Designing an antibody against a YCII-related domain protein

The chemical problem here was how to grip a largely helical surface where glutamate and arginine side chains sit beside small, greasy ones. Burying a charge costs it its water, so a binder has to supply polar partners while still covering the nonpolar patches. The target was a YCII-related domain-containing protein from Actinomycetaceae, and the binder was an antibody Fv.

Target sequence: MSTFAVIYTYDPAQTALTTEVRPRHREFLKMLFDKGALKASGPMAGGRALIVVDAESENKARELLADDPFNKAGVLANVEIAEWTVIYGPWA

Starting design: VH: EVQLVQSGAEVKKPGESLRISCKGSGYIFTDYYIEWVRQMPGKGLEWMGDIYLFDSETNYSPSFQGHVTISADKSISTAYLQWSSLKASDTAMYYCARDSEDIGTSFAYWGQGTLVTVSS VL: DIVMTQTPLSLPVTPGEPASISCKSSQSLLHEFDGINYVTWYLQKPGQSPQLLIYWGSNRASGVPDRFSGSGSGTDFTLKISRVEAEDVGVYYCQNSQYYPLTFGQGTKLEIK

All structures and changes in binding came from computer prediction, with nothing measured in the lab. Numbering runs sequentially along each chain; binder residues carry a VH or VL label, and unlabelled residues belong to the target.

In the starting model, the VH CDR-H3 loop lay against E20 and R24, while aromatic residues from CDR-H1 and CDR-H2 met R22 and R26. VL covered T15, A16, L17 and the stretch from K72 to G74, and also reached E20. Each variant was built on the running best, initially this starting design.

Variant 1. VH D102R/VL Y99E/VL L102P greatly weakened predicted binding. VH D102, in CDR-H3, had hydrogen-bonded to R24 through its backbone while sitting close to the like charge of E27. Arginine might have suited E27, but it also brought a positive charge toward R24. The two CDR-L3 residues had only grazed the target around A16. The model could not place this variant reliably, so no single mutation could be blamed.

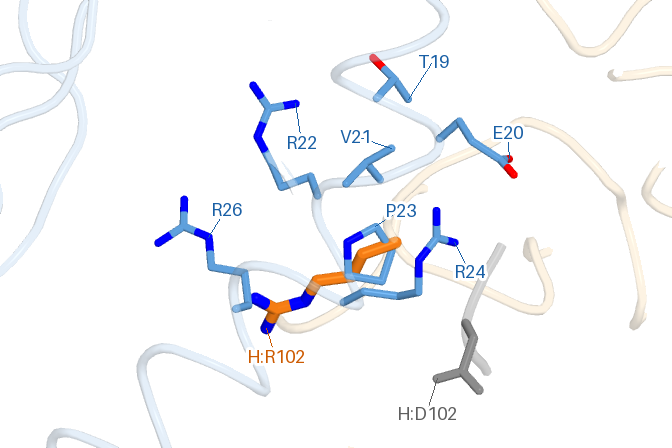
VH D102R near target E20, R22, R24 and R26, overlaid on the earlier pose, with the old side chain gray, the new one orange and target residues blue. The close-ups each come from a single predicted structure, whose polar contacts are dashed; some don't hold up in repeat predictions, and the text doesn't count them.

Variant 2. Computationally, the binder carrying VH I103N/VH G104H/VL F33Y bound far less favorably than the running best, and its position was uncertain. VH I103 had rested on E20, and VH G104 had hydrogen-bonded to it, including backbone to backbone. Such a close approach probably left little room for histidine. VL F33, in CDR-L1, had covered K72, A73 and G74, and the effect of its added hydroxyl could not be separated out.

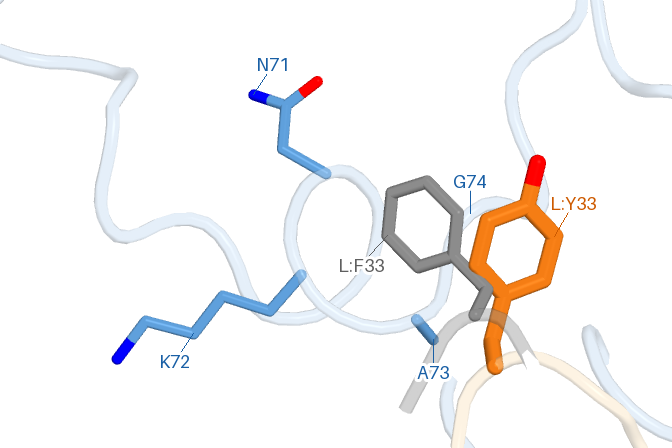
VL F33Y beside target N71, K72, A73 and G74.

Variant 3. Swapping in VH S100G/VL Q98K/VL Y100F left an about equally good binder in the prediction, and the running best stayed. VH position 100 had no lasting contact either way, and VL K98 brushed Q14, A16 and L17 as the glutamine had. VL F100 still lay against T15, A16 and T19 but lacked the tyrosine's hydrogen bond to T19. That suggested the ring mattered more than its hydroxyl.

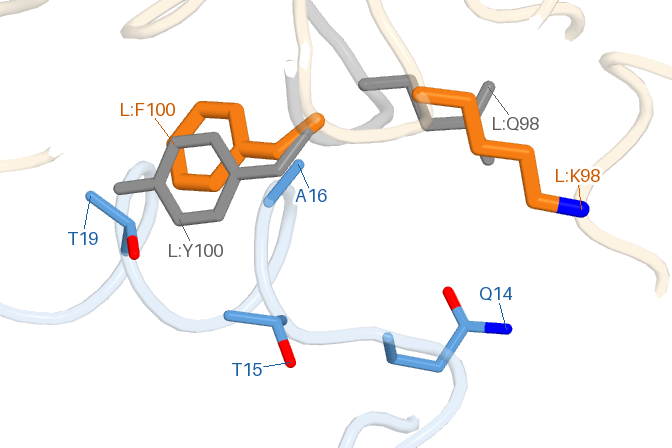
VL Y100F/VL Q98K with target Q14, T15, A16 and T19.

Variant 4. In the VL S97I variant, the modelled bond with the target was weaker than in the running best. This CDR-L3 serine had made no persistent contact, and the variant gave no dependable pose, so contacts did not explain the loss. Perhaps a branched side chain disturbed the neighboring loops as they then stood.

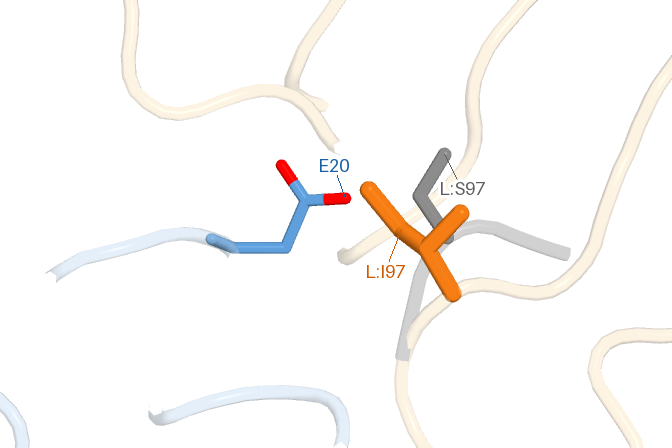
VL S97I near target E20.

Variant 5. Now, when it came to VH D55E/VH T105V/VL Y38R, predicted binding got much worse, with no trustworthy placement. VH T105 had hydrogen-bonded to E20 through both backbone and side chain, and valine has a similar shape without the hydroxyl. VL Y38 had laid its ring against L17 and E20, a job that flexible, charged arginine may have done poorly. VH D55 had only skimmed R26.

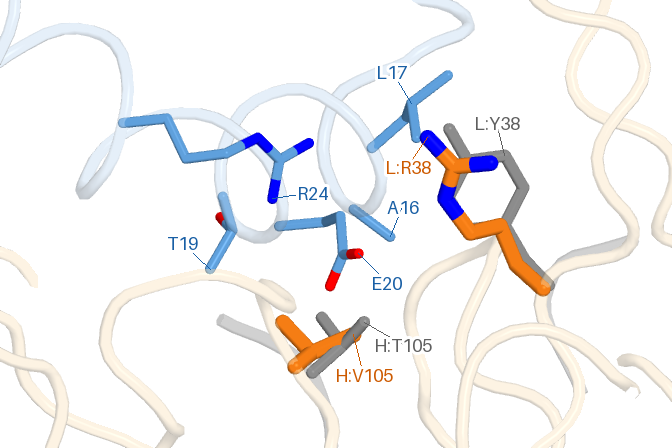
VH T105V/VL Y38R, overlaid on the earlier pose, with target A16, L17, T19, E20 and R24.

Variant 6. Next came VL Y38F/VL W56F/VL L102I, and predicted affinity fell sharply. These look like mild mutations, but VL W56, in CDR-L2, had hydrogen-bonded to E20, and phenylalanine has no donor to offer. VL Y38 lost its hydroxyl beside the same glutamate, while VL L102 had been marginal. With no settled pose to inspect, leaving E20 short of polar partners was only a plausible explanation.

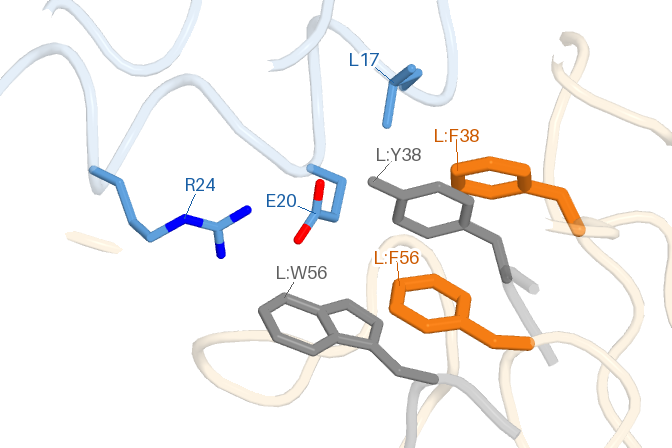
VL Y38F/VL W56F with target L17, E20 and R24.

Variant 7. VH T105Y, on its own, greatly weakened computed binding and left the pose unresolved. The small hydroxyl that had bonded to E20 was replaced by one at the far end of a large ring. With the surrounding residues as they were, the loop apparently could not make up that bond or accommodate the bulk.

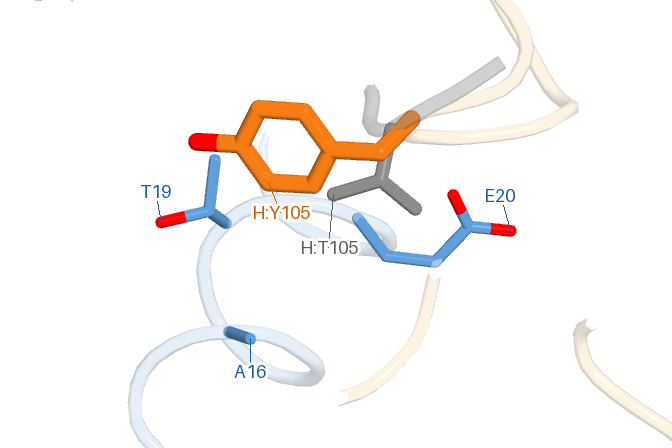
VH T105Y, overlaid on the earlier pose, with target A16, T19 and E20.

Variant 8. Computationally, the binder carrying VH D102T bound much less favorably than the running best. Threonine removed the negative charge near E27, so relieving that repulsion was evidently not enough. The original bond to R24 had come from the backbone, and a side chain branching so close to it may have bent the loop differently. The model offered no firm pose to check this.

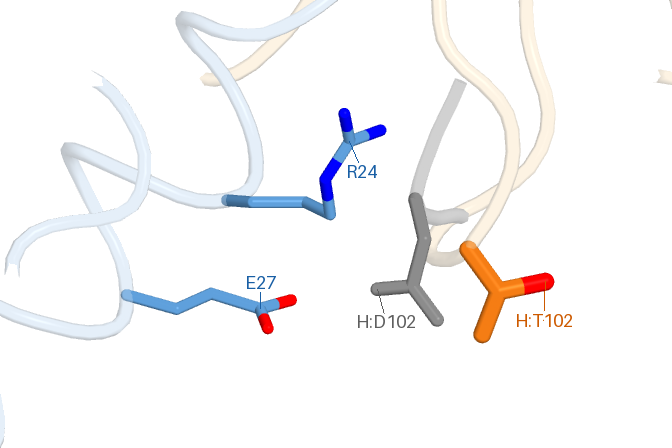
VH D102T, overlaid on the earlier pose, with target R24 and E27.

Variant 9. Swapping in VL Q98L left a far weaker predicted binder, which could not be positioned with confidence. The glutamine had made only glancing contact with Q14, A16 and L17, too little to explain such a loss. Since lysine had been tolerated in variant 3, this CDR-L3 position may have preferred a long, polar side chain.

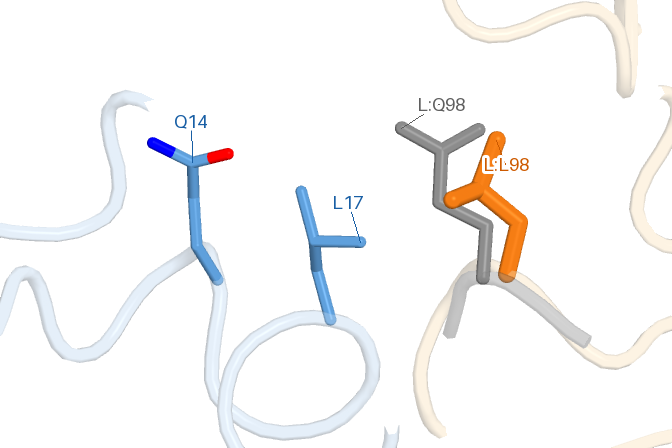
VL Q98L with target Q14 and L17.

Variant 10. In the VH F54E/VH G104H/VL Q98W variant, the modelled bond was far weaker than in the running best, and no convincing complex emerged. VH F54, in CDR-H2, had leaned on R26, which glutamate might in principle have paired with. Any such benefit could have been hidden by histidine again replacing the glycine against E20, or by tryptophan replacing the polar VL Q98.

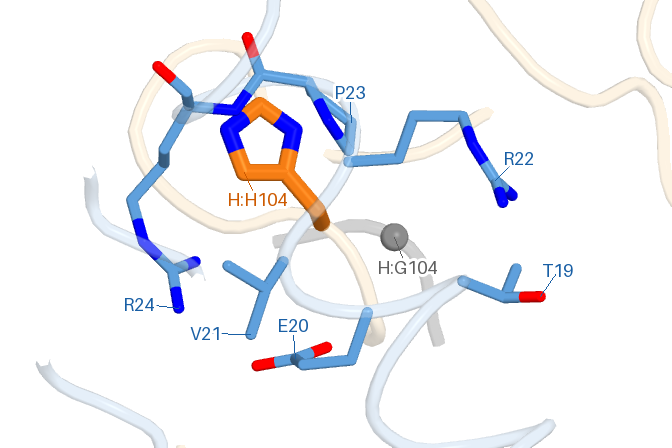
VH G104H, overlaid on the earlier pose, with target T19 through R24.

Variant 11. When it came to VL D34S/VL Y38F/VL Y100H, predicted binding got much worse, and the new contacts could not be read. VL D34 had lain at the fringe of K72 and A73. Histidine offered a smaller, more polar cover for T15, A16 and T19 than VL Y100 had. VL Y38F had now appeared in two large losses, though never alone.

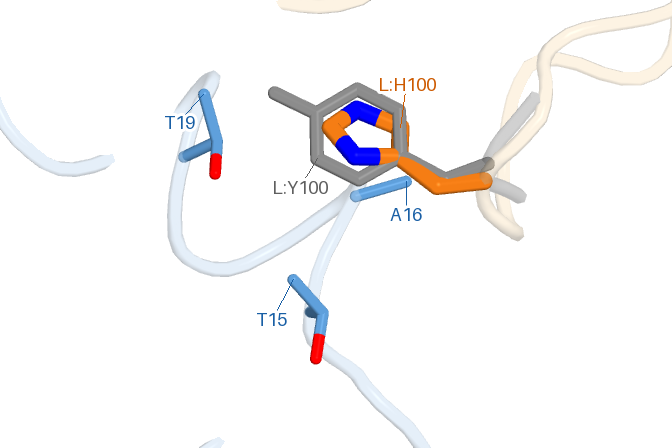
VL Y100H with target T15, A16 and T19.

Variant 12. Next came VH F54W/VL Y38R/VL Q98V, and expected affinity dropped steeply, without a reliable pose. The mutations enlarged the ring beside R26, removed the ring lying on L17 and E20, and made VL position 98 nonpolar. The last two echoed earlier losses, so this said little about VH position 54.

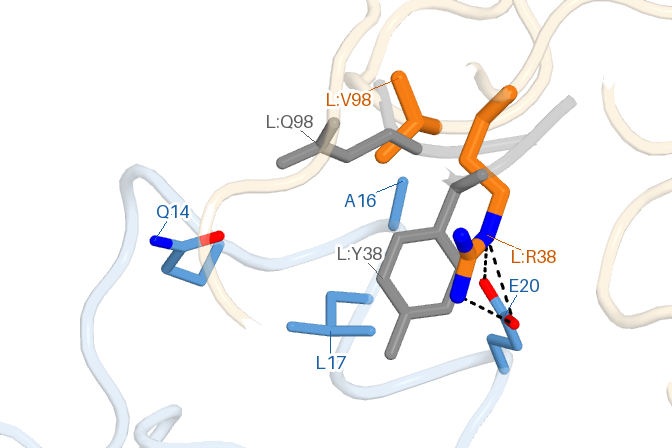
VL Y38R/VL Q98V with target Q14, A16, L17 and E20.

Variant 13. VH Y33D/VH D102G/VL F33K greatly strengthened predicted binding, and this became the running best. In CDR-H1, VH Y33 had touched T19 and hydrogen-bonded to R22; the aspartate formed a salt bridge with R22 instead. VH G102 kept the backbone bond to R24 and shed the charge near E27, perhaps allowing a loop shape that threonine and arginine had not. VL K33 made lighter contact with K72, A73 and G74 than the phenylalanine had. The first two changes made ready chemical sense, but none was tested alone.

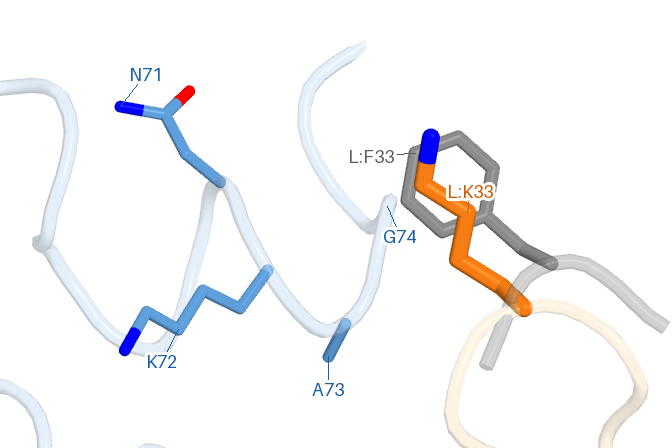
VL F33K with target N71, K72, A73 and G74.

Variant 14. Computationally, the binder carrying VH I103S bound more favorably than the running best and replaced it. By then the isoleucine was only brushing E20, P23 and R24, whereas serine hydrogen-bonded to E20. Bonds to E20 from the VH G104 backbone and from VH T105 also returned. A small hydroxyl seemed both to satisfy the glutamate and to let the loop settle around it.

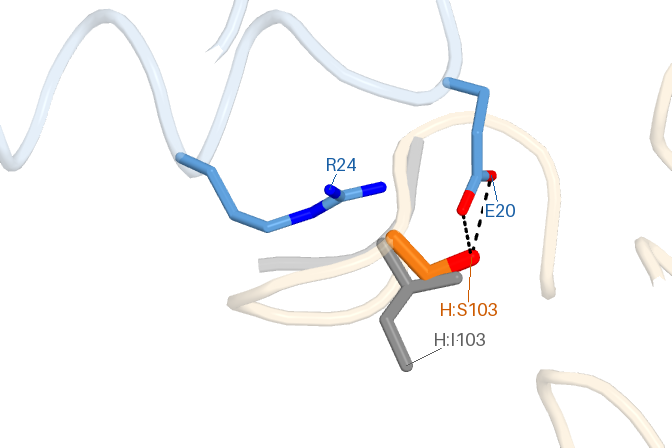
VH I103S with target E20 and R24.

Variant 15. Swapping in VH G104T/VL Q98W/VL Y100M left a much weaker predicted binder, with no dependable pose. Threonine added a branch where the VH G104 backbone met E20, tryptophan added bulk near A16 and L17, and methionine removed the ring on T15 and A16 along with its bond to T19. Every replacement of this glycine had accompanied a large loss, although always alongside other mutations.

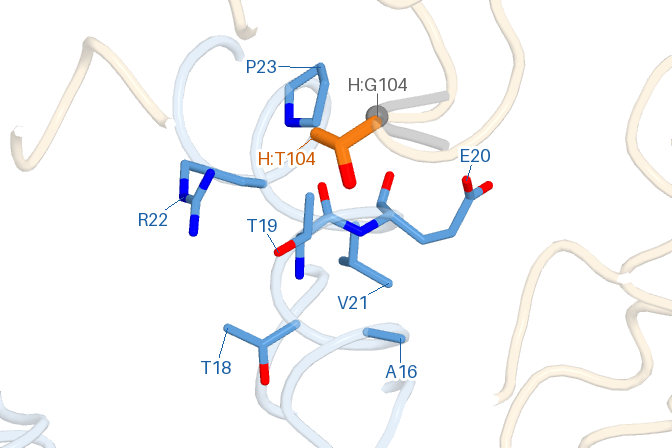
VH G104T, overlaid on the earlier pose, with target A16 and T18 through P23.

Variant 16. In the VH F54V/VH T105Y/VL S97I variant, the modelled bond was stronger than in the running best, and all three mutations were carried forward. VH Y105 gave up the threonine's side-chain bond to E20 but kept the backbone one and extended its coverage from T19 and E20 to A16. VH V54 rested on P43, as the phenylalanine by then did, and VL I97 just grazed E20, like the serine. Elsewhere, the VH D31 backbone bonded to R26, VH D55 met P43 and VL H31 closed on A73, while VL Y100 lost its bond to T19. Notice that VH T105Y and VL S97I had each hurt the starting design. The remodelled CDR-H3 may have made room for them, or the three mutations may have depended on one another.

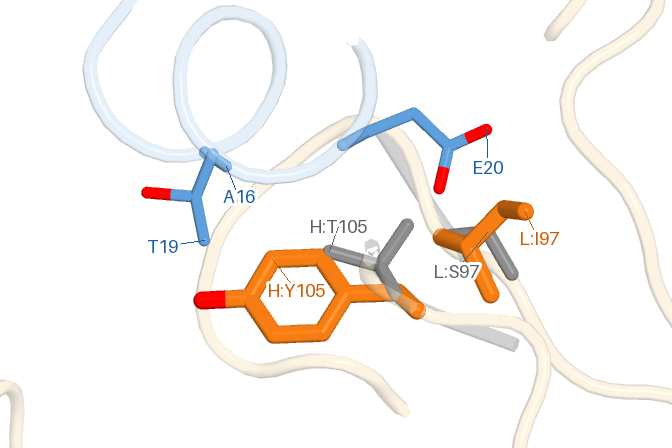
VH T105Y/VL S97I with target A16, T19 and E20.

Variant 17. Now, when it came to VH S103N, predicted binding got much worse. The serine had hydrogen-bonded to E20, but asparagine held no stable contact. The backbone bonds from VH G102 to R24 and from VH G104 to E20 vanished too, and regaining the VL Y100 bond to T19 did not compensate. Polarity alone was apparently insufficient, and the amide seemed to unseat the loop.

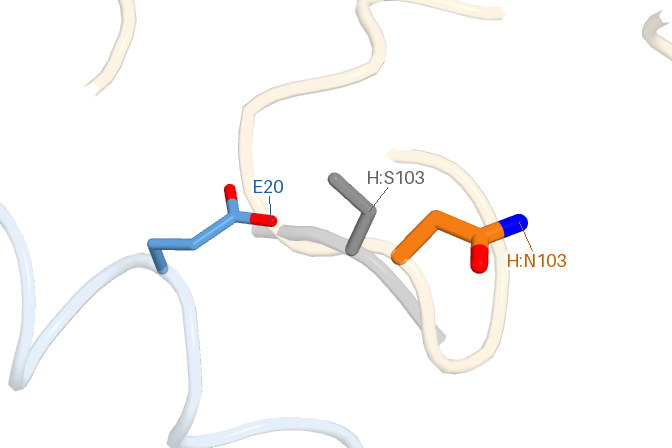
VH S103N with target E20.

Variant 18. Next came VH D31E/VL K33D/VL Y99R, and predicted affinity worsened greatly, leaving the pose in doubt. VH D31 had held R26 through a salt bridge and a backbone bond, and the longer glutamate may have spoiled that geometry. VL K33 had come to lie against A73 and G74, where aspartate offered less reach and the opposite charge. VL Y99 had hardly met A16. The three effects could not be untangled.

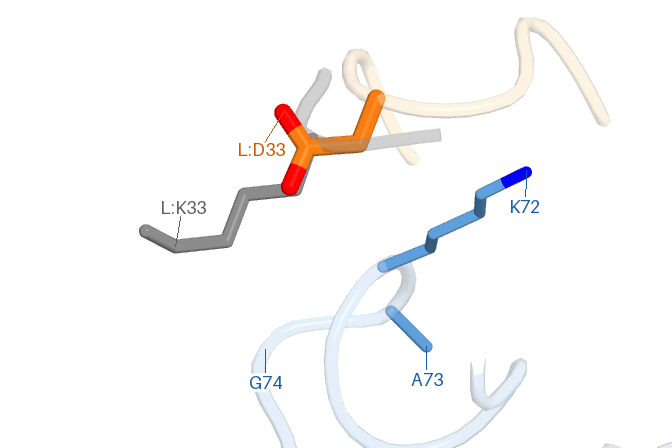
VL K33D with target K72, A73 and G74.

The best design overall was variant 16, with a confidently modelled interface and far better predicted binding than the start. It carried VH Y33D/F54V/D102G/I103S/T105Y and VL F33K/S97I.

Final design: VH: EVQLVQSGAEVKKPGESLRISCKGSGYIFTDYDIEWVRQMPGKGLEWMGDIYLVDSETNYSPSFQGHVTISADKSISTAYLQWSSLKASDTAMYYCARDSEGSGYSFAYWGQGTLVTVSS VL: DIVMTQTPLSLPVTPGEPASISCKSSQSLLHEKDGINYVTWYLQKPGQSPQLLIYWGSNRASGVPDRFSGSGSGTDFTLKISRVEAEDVGVYYCQNIQYYPLTFGQGTKLEIK

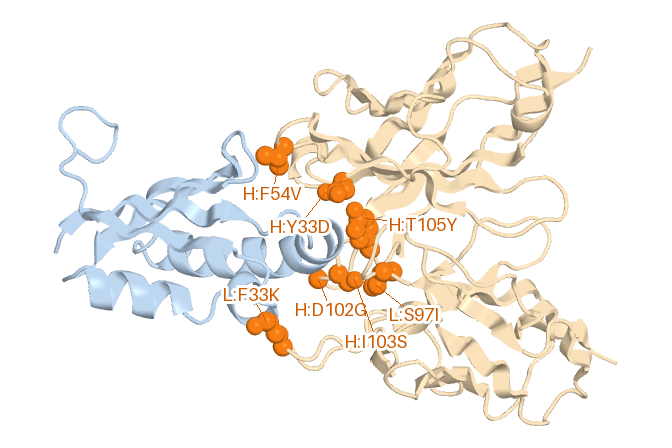
The whole final complex, with the target pale blue, the binder pale orange and side chains that differ from the start shown as orange spheres.

So what did this target want? Above all, the predictions favored surrounding E20 with hydrogen bonds, from a small hydroxyl at VH S103, the backbones of VH G104 and VH Y105, and the indole of VL W56. They favored aspartates at VH positions 31 and 33, paired with R26 and R22, with VH Y52 supporting both arginines. R24 was held by the backbone of VH G102 and by VL Y38 and VL W56. Rings covered the less polar surface, with VH Y105 and VL Y100 around A16, and VL Y38 and VL H31 on L17. At the edges, VH V54 and VH D55 met P43, and VL K33 lay along A73 and G74.

The predictions argued against threonine at VH position 102, asparagine at VH position 103 and leucine at VL position 98. Less directly, since those mutations came in groups, they discouraged replacing VH G104, VL Y38 or VL W56. Larger side chains at VH position 105 and VL position 97 were favored only after other positions had changed, so a mutation's predicted value depended on the design that received it.